The target is a bacterial YbjN domain-containing protein, or one domain of it: MNRCTSELLESFLADYGWAFRREGDGMWKTGFRGEEQIFPLSIIMTETWISFVVQPFVDLSIDWDSWPEISRLLLELNSRATMAKFSITPEGRIELSIEVLNAAFTYESFSLTMGLLGYYADSYYDEILSDLDLIGYRYSESLNLMT

The starting binder is a nanobody (VHH): QVQLVESGGGLVQPGGSLRLSCVASGFIGDSFQFHDFGWFRQAPGKEREGLSRIDGLRGNSTSYSDSVKGRFTISRDNAKNTVYLQMNSLKPEDTAVYYCARIKPRVRTGGYYYYWGQGTQVTVSS

Computed backbone of the complex, before any changes:
């Protein structure tokens, strides 16, 4: 069985040229820069899965009453996505994630996965943010009176 | 920030050939290979015209306008972050500024966003 070791994963990060921080067994923190913001990336490795999670994808907590409208957008995005998904955590944070099998994980798989996360960040961040601004303006106008 | 820089334009005789290059930079990691690109042109006094497109994420399928089909070929080299336009059998009506563009689908309304390079002049004259 060809399982990815922590040392092998760390060699992939180094070869890709990204700084990282190991956070205990099976977790690494890294990130990448978009045009005007940073996307934090967690890599979580188990015996079966290697999970790549941009958390949060948008640095906002989504009010419960806004979930139906933003969820519709995220489902539309997910229908176009290959391997990746957007989700909302119970705390109201949007995440972007890819899970891959640990078995037979290669540098090519790693590089493609990292590239897909970058592609979706470049492609969809602004549209999600715009939709959140429209929903937030229309929904939370009374809350914005406090600013 | 993503930037697109076209090169390879110039003066060429009718029937001749040119190869345009579009070098992209500023993409996050190895993400260039997943983006869609196209070539466009604009002659003086005319609107910008789409010529060819190459997909990224769902394969590298290509498409062409009727005005260039069979004469022009779009391709890409993902290792070099570069998109090419091979132009054969050039005609005087091909004279224009040629633009590379990153093409991004709109989710809500359909259609596309276009992110343009600066352009390169192609002149076909004897």
């Amino acid at each position: 069985m060809n399982r990815c070791t922590s040392e092998l994963l760390e060699s992939f990060l180094a070869d890709y040229g990204w700084a990282f921080r190991r956070e205990g067994d099976g977790m690494w923190k890294t990130g990448f820069r978009g045009e005007e913001q940073i996307f934090p990336l967690s890599i979580i490795m188990t015996e079966t899965w290697i999970s790549f999670v941009v958390q949060p994808f948008v640095d906002l907590s989504i009010d419960w009453d806004s979930w139906p409208e933003i969820s519709r957008l995220l489902l539309e995005l997910n229908s176009r996505a290959t391997m990746a998904k957007f989700s909302i955590t119970p705390e109201g944070r949007i995440e972007l994630s890819i899970e891959v099998l640990n078995a037979a994980f290669t540098y090519e798989s790693f590089s493609l996965t990292m590239g897909l996360l970058g592609y979706y960040a470049d492609s969809y961040y602004d549209e999600i943010l715009s939709d959140l601004d429209l929903i937030g303006y229309r929904y939370s106008e009374s809350l914005n009176l406090m600013t | 920030q993503v930037q697109l820089v076209e090169s390879g334009g110039g003066l060429v005789q009718p029937g001749g050939s040119l190869r345009l290059s579009c070098v992209a930079s500023g993409f996050i990691g190895d993400s260039f290979q997943f983006h869609d690109f196209g070539w466009f042109r604009q002659a003086p006094g005319k609107e910008r015209e789409g010529l060819s497109r190459i997909d990224g994420l769902r394969g590298n399928s290509t498409s062409y306008s009727d005005s260039v089909k069979g004469r022009f070929t779009i391709s890409r080299d993902n290792a070099k972050n570069t998109v090419y336009l091979q132009m054969n059998s050039l005609k005087p009506e091909d004279t224009a500024v040629y633009y590379c563009a990153r093409i991004k689908p709109r989710v809500r309304t359909g259609g596309y966003y276009y992110y343009w390079g600066q352009g390169t002049q192609v002149t076909v004259s004897s």

The site is largely helical. The binder's CDR1 and CDR2 loops cover a mostly nonpolar surface around target Gly115, Leu116, Tyr119 and Tyr120, while CDR3 follows an acidic stretch from target Asp122 to Asp131. Numbering is sequential along each chain and follows no antibody scheme. All structures and effects described here are computed, not measured experimentally. Each candidate is compared with the template, the best design up to that point.

The first candidate combines p.Ile28Arg with p.Arg108Asn and is predicted to diminish binding greatly. In the template, binder Ile28 rests against target Trp18, Phe32, Gly118 and Asp122, and binder Arg108 forms a salt bridge with target Asp131. Asparagine cannot supply that charge, but the candidate cannot be placed reliably on the target, so the cause remains open.

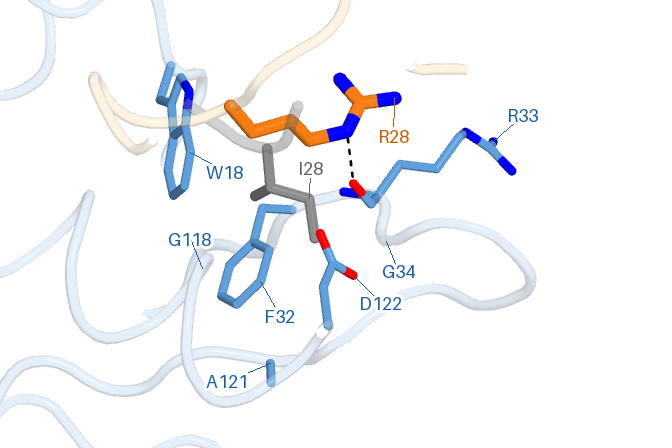
The p.Ile28Arg replacement, with the old side chain in gray, the new one in orange, and target residues including Trp18, Phe32 and Asp122 in blue. Only one of the repeated predictions is pictured each time, with dashes for its possible hydrogen bonds; the text goes by what most predictions agree on, which may be fewer bonds.

The pair p.Gly29Val and p.Asp30Gly comes out ahead in the prediction and becomes the template. Binder Val29 takes over the packing and backbone hydrogen bond that Asp30 made with target Tyr16, although the aspartate's bond to target Ser111 is lost. A nonpolar valine may suit the aromatic ring better, and the neighboring glycine may let the loop adjust.

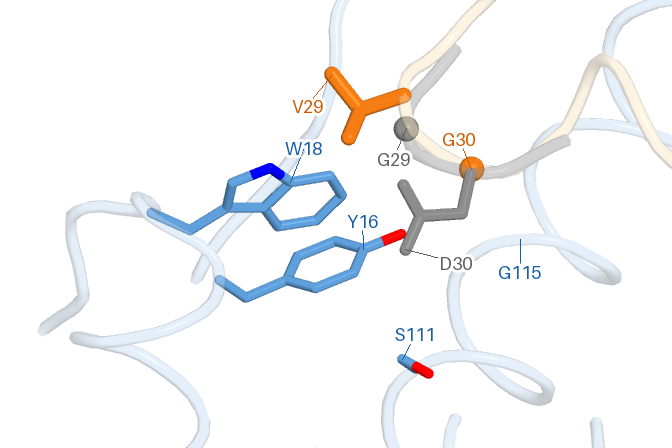
The p.Gly29Val and p.Asp30Gly replacements beside target Tyr16, Trp18, Ser111 and Gly115.

With p.His35Lys and p.Arg108Lys, the nanobody is less likely to bind, by the model. Both lysines add salt bridges, binder Lys35 with target Asp122 and binder Lys108 with target Glu69. However, binder Val29 loses its hold on target Tyr16, which may outweigh the new charge pairs.

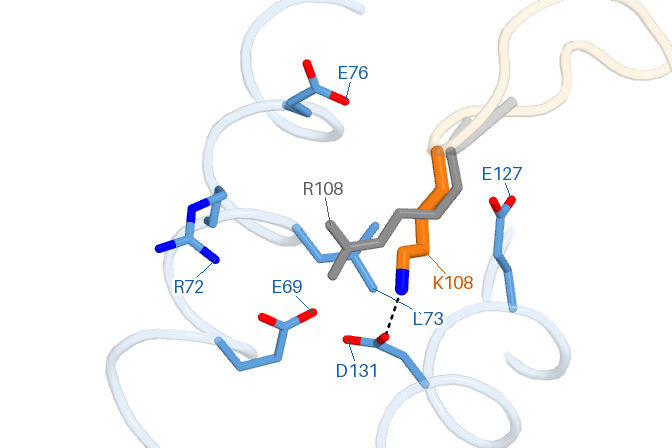
The p.Arg108Lys replacement among target Glu69, Arg72, Leu73, Glu127 and Asp131.

The replacement p.Gln33Tyr leaves predicted binding about the same and is not retained. Binder Gln33 only grazes target Leu112, and the tyrosine finds no lasting partner, suggesting that this side chain contributes little to the interface.

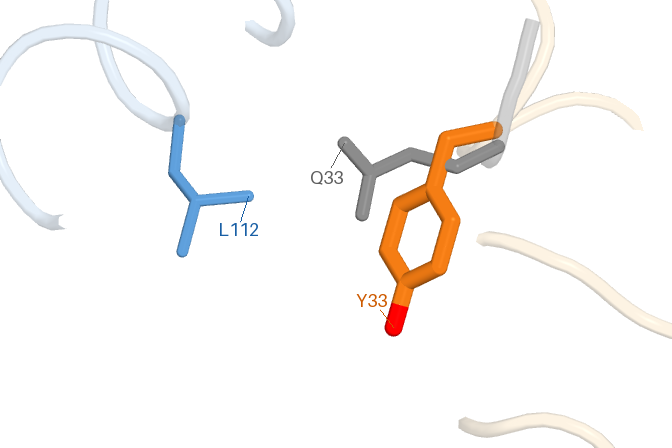
The p.Gln33Tyr replacement with target Leu112.

Next, p.Ile28Ser is predicted to boost binding and is carried forward. Binder Ile28 lies against target Phe32, Gly34, Gly118 and Asp122, whereas serine forms a hydrogen bond with that aspartate. A small hydroxyl group is plausibly a better neighbor for a carboxylate than a branched hydrocarbon is. Binder Arg102 also gains a salt bridge with target Glu35.

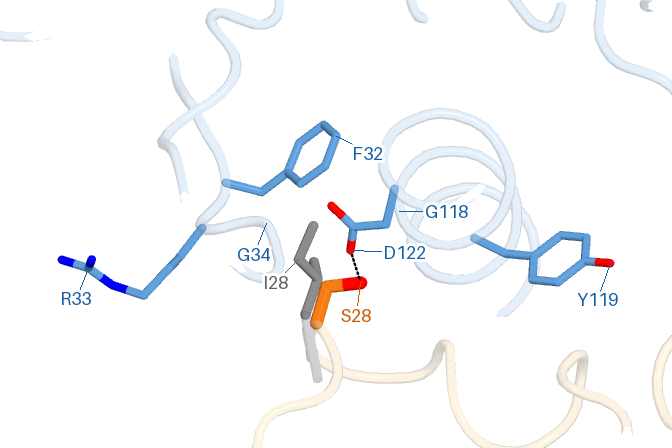
The p.Ile28Ser replacement near target Phe32, Gly118 and Asp122.

Combining p.Ser31Tyr with p.Pro105Tyr is computed to be strongly unfavorable. Binder residue 31 shifts from target Tyr119 to Gly115, and binder residue 105, previously almost free of contact, reaches target Arg80. Meanwhile, binder Ser28 loses its bond to target Asp122, and binder Val29 its packing against target Tyr16. The added bulk may displace the loops from more useful positions.

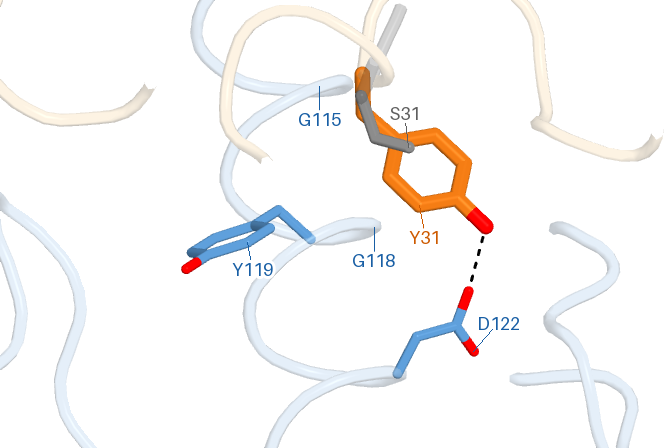
The p.Ser31Tyr replacement alongside target Gly115, Gly118, Tyr119 and Asp122.

The p.Val107Leu candidate comes out roughly level in the prediction, so valine stays. Either binder residue sits against target Leu77, Tyr124 and Glu127 and bonds to the glutamate through its backbone. The site appears to accept a slightly longer aliphatic side chain without rewarding it.

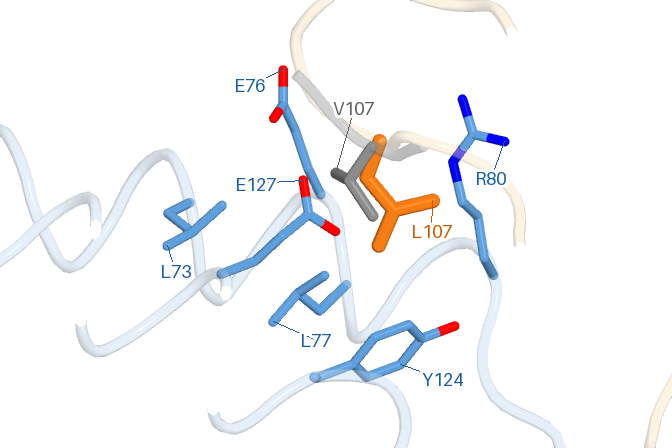
The p.Val107Leu replacement with target Leu77, Arg80, Tyr124 and Glu127.

Together, p.Val29Gly and p.Gly30Asn are predicted to diminish binding. Contact with target Tyr16 passes from binder residue 29 back to residue 30, which again bonds to target Ser111. This resembles the starting arrangement and supports the inference that the valine-glycine pair serves better, even when the alternative carries no negative charge.

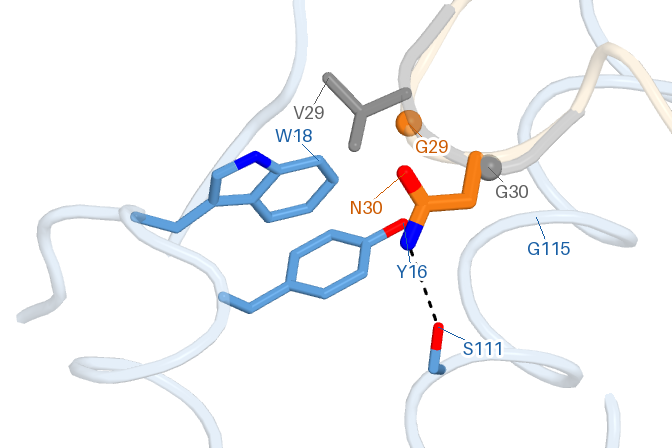
The p.Val29Gly and p.Gly30Asn replacements near target Tyr16, Trp18 and Ser111.

The candidate carrying p.Arg58Phe and p.Tyr113Lys is more likely to bind, by the model, and becomes the template. Binder residue 58 makes only marginal contact in either form, but phenylalanine removes a positive charge near target Arg80. Binder Lys113 forms a salt bridge with target Asp126, where the tyrosine merely brushed target Glu127. Binder Lys104 and Arg106 also gain bridges to target Asp126 and Glu127, respectively. Better charge matching is a likely explanation, although neither replacement is tested alone.

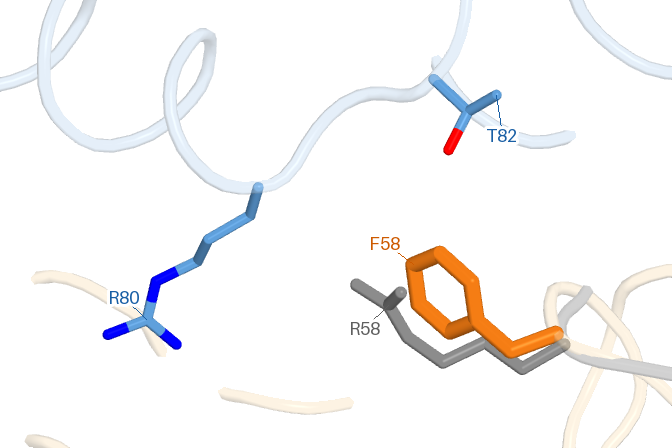
The p.Arg58Phe replacement beside target Arg80 and Thr82.

On its own, p.Phe34Leu comes out far behind in the prediction. Binder Leu34 touches the same target residues as phenylalanine, namely Gly115, Leu116 and Tyr119, so its partners do not explain the difference. A broad ring may better fill the space over the helical glycine. Elsewhere, binder Phe58 gains packing, but binder Leu57 parts from target Tyr119 and binder Lys113 from target Asp126.

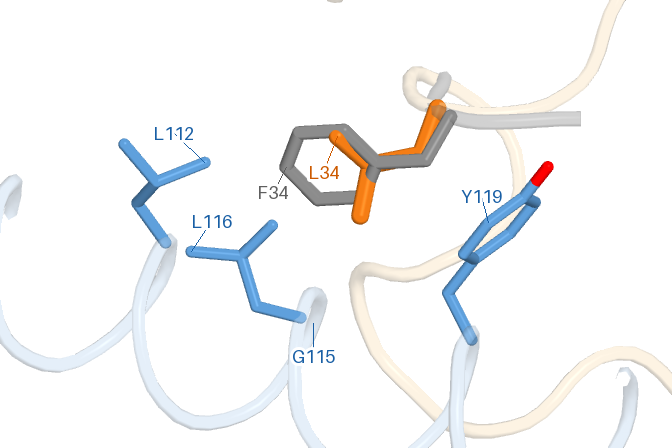
The p.Phe34Leu replacement with target Leu112, Gly115, Leu116 and Tyr119.

Introducing p.Phe27Arg and p.Gly30Tyr makes binding much less likely, by the model. Both binder positions previously make little contact. Now binder Arg27 approaches the like-charged target Arg33, and binder Tyr30 lies against target Phe32 and Gly118, while binder Val29 leaves target Tyr16. Repulsion and a rearranged CDR1 could both contribute, despite several new hydrogen bonds.

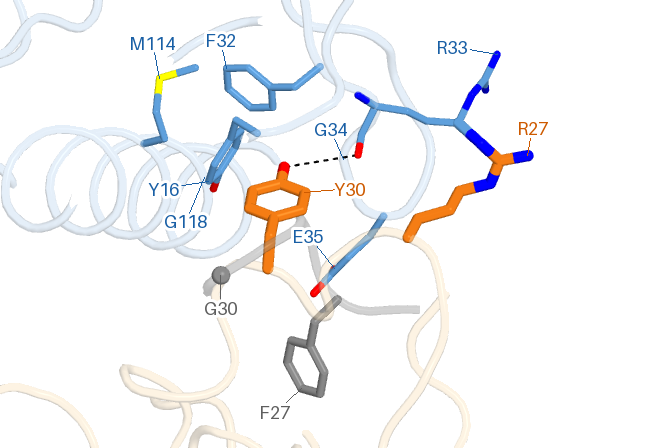
The p.Phe27Arg and p.Gly30Tyr replacements among target Tyr16, Phe32, Arg33 and Gly118.

The combination of p.Phe34Pro and p.Arg108Ser is computed to be highly unfavorable. No dependable bound arrangement emerges, so any explanation rests on the template. The binder gives up both the ring that covers target Gly115 and the charge that pairs with target Glu69 and Asp131, and proline may also distort the backbone.

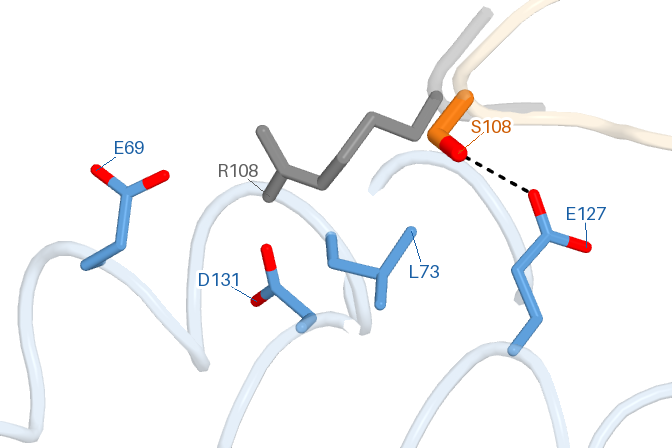
The p.Arg108Ser replacement with target Glu69, Leu73, Glu127 and Asp131.

Pairing p.Phe34Trp with p.Val107Lys is predicted to diminish binding sharply. Binder Trp34 keeps the phenylalanine's contacts and adds target Leu112. Binder Lys107 stays against target Leu77 and Arg80, placing like charges together, and loses the valine's backbone bond to target Glu127. Binder Arg106 and Arg108 also lose bridges to target Glu127 and Glu69, respectively. A disturbed CDR3 may be responsible, but a poor fit of the larger ring cannot be excluded.

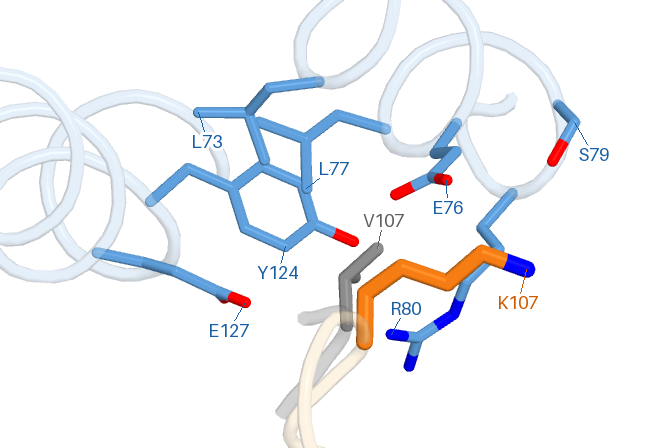
The p.Val107Lys replacement near target Glu76, Leu77, Arg80 and Glu127.

With p.Phe34Arg and p.Pro105Leu, the candidate falls far behind in the prediction. Its position on the target is too uncertain for contacts to be assigned. Binder Phe34 occupies a largely nonpolar patch that probably suits arginine poorly, while binder Pro105, though scarcely in contact, may help to shape CDR3.

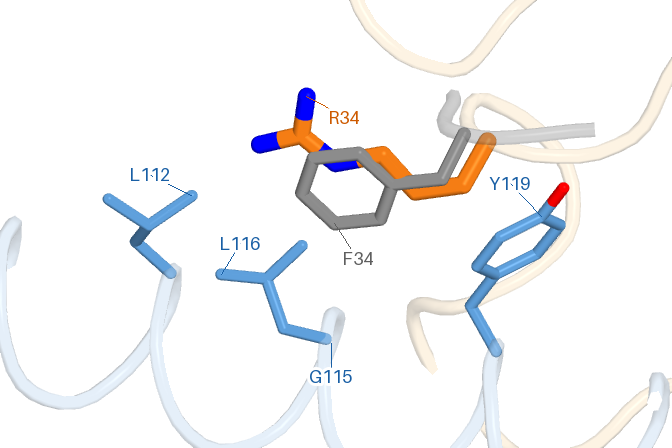
The p.Phe34Arg replacement beside target Leu112, Gly115, Leu116 and Tyr119.

The replacements p.Gly30Arg and p.Arg108Gly are computed to be very unfavorable together. Unlike the glycine before it, binder Arg30 bonds to target Tyr16 and Tyr107, but binder Val29 moves off target Tyr16 and binder Ser28 loses its bond to target Asp122. Binder Gly108 forfeits the salt bridges with target Glu69 and Asp131. Changes in either loop could account for the result.

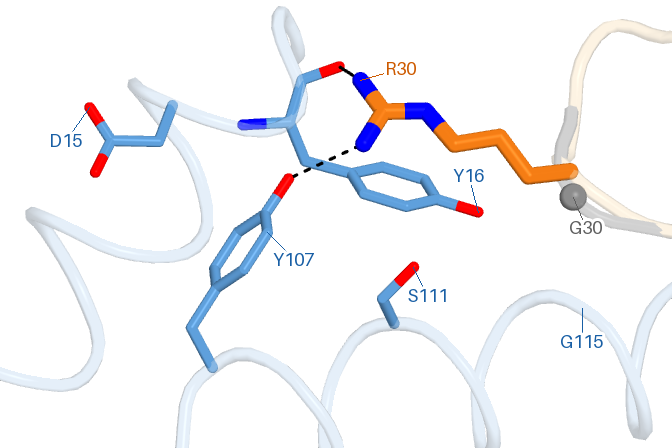
The p.Gly30Arg replacement near target Tyr16, Tyr107 and Ser111.

The best design overall carries p.Ile28Ser, p.Gly29Val, p.Asp30Gly, p.Arg58Phe and p.Tyr113Lys. It comes out far ahead of the starting nanobody in the prediction, with a confidently modelled interface. Its sequence is: QVQLVESGGGLVQPGGSLRLSCVASGFSVGSFQFHDFGWFRQAPGKEREGLSRIDGLFGNSTSYSDSVKGRFTISRDNAKNTVYLQMNSLKPEDTAVYYCARIKPRVRTGGYKYYWGQGTQVTVSS

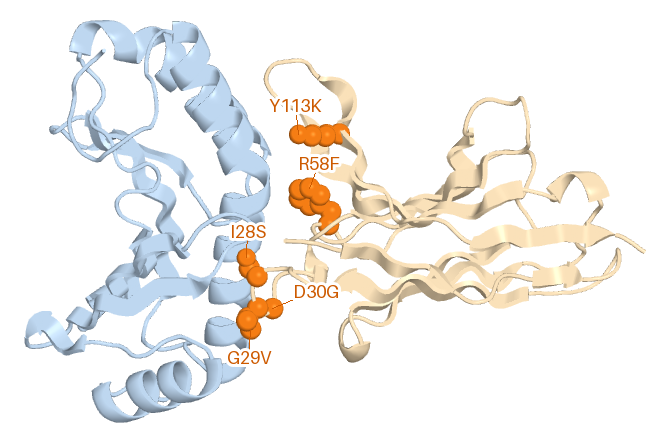
The final complex, with the target in pale blue, the binder in pale orange, and side chains that differ from the start as orange spheres.

Against this target, the predictions favor a binder with a nonpolar center and a positively charged CDR3. At the center, binder Phe34 covers target Gly115, Leu116 and Tyr119, supported by binder His35 and Leu57, and leucine is a poor substitute for its ring. Earlier in CDR1, the preferred arrangement is a small polar Ser28 facing target Asp122, followed by binder Val29 against target Tyr16 and a glycine at binder position 30. In CDR3, binder Arg102, Lys104, Arg106, Arg108 and Lys113 meet the target's acidic Glu35, Glu69, Asp126, Glu127 and Asp131, while binder position 107 accepts valine or leucine.

The cautions rest mainly on paired replacements and are therefore less certain. The predictions favor avoiding bulky side chains at binder positions 30 and 31, positive charge beside target Arg33 or Arg80, and loss of the charge at binder position 108. New contacts do not improve predicted binding in any candidate that also draws binder Val29 away from target Tyr16.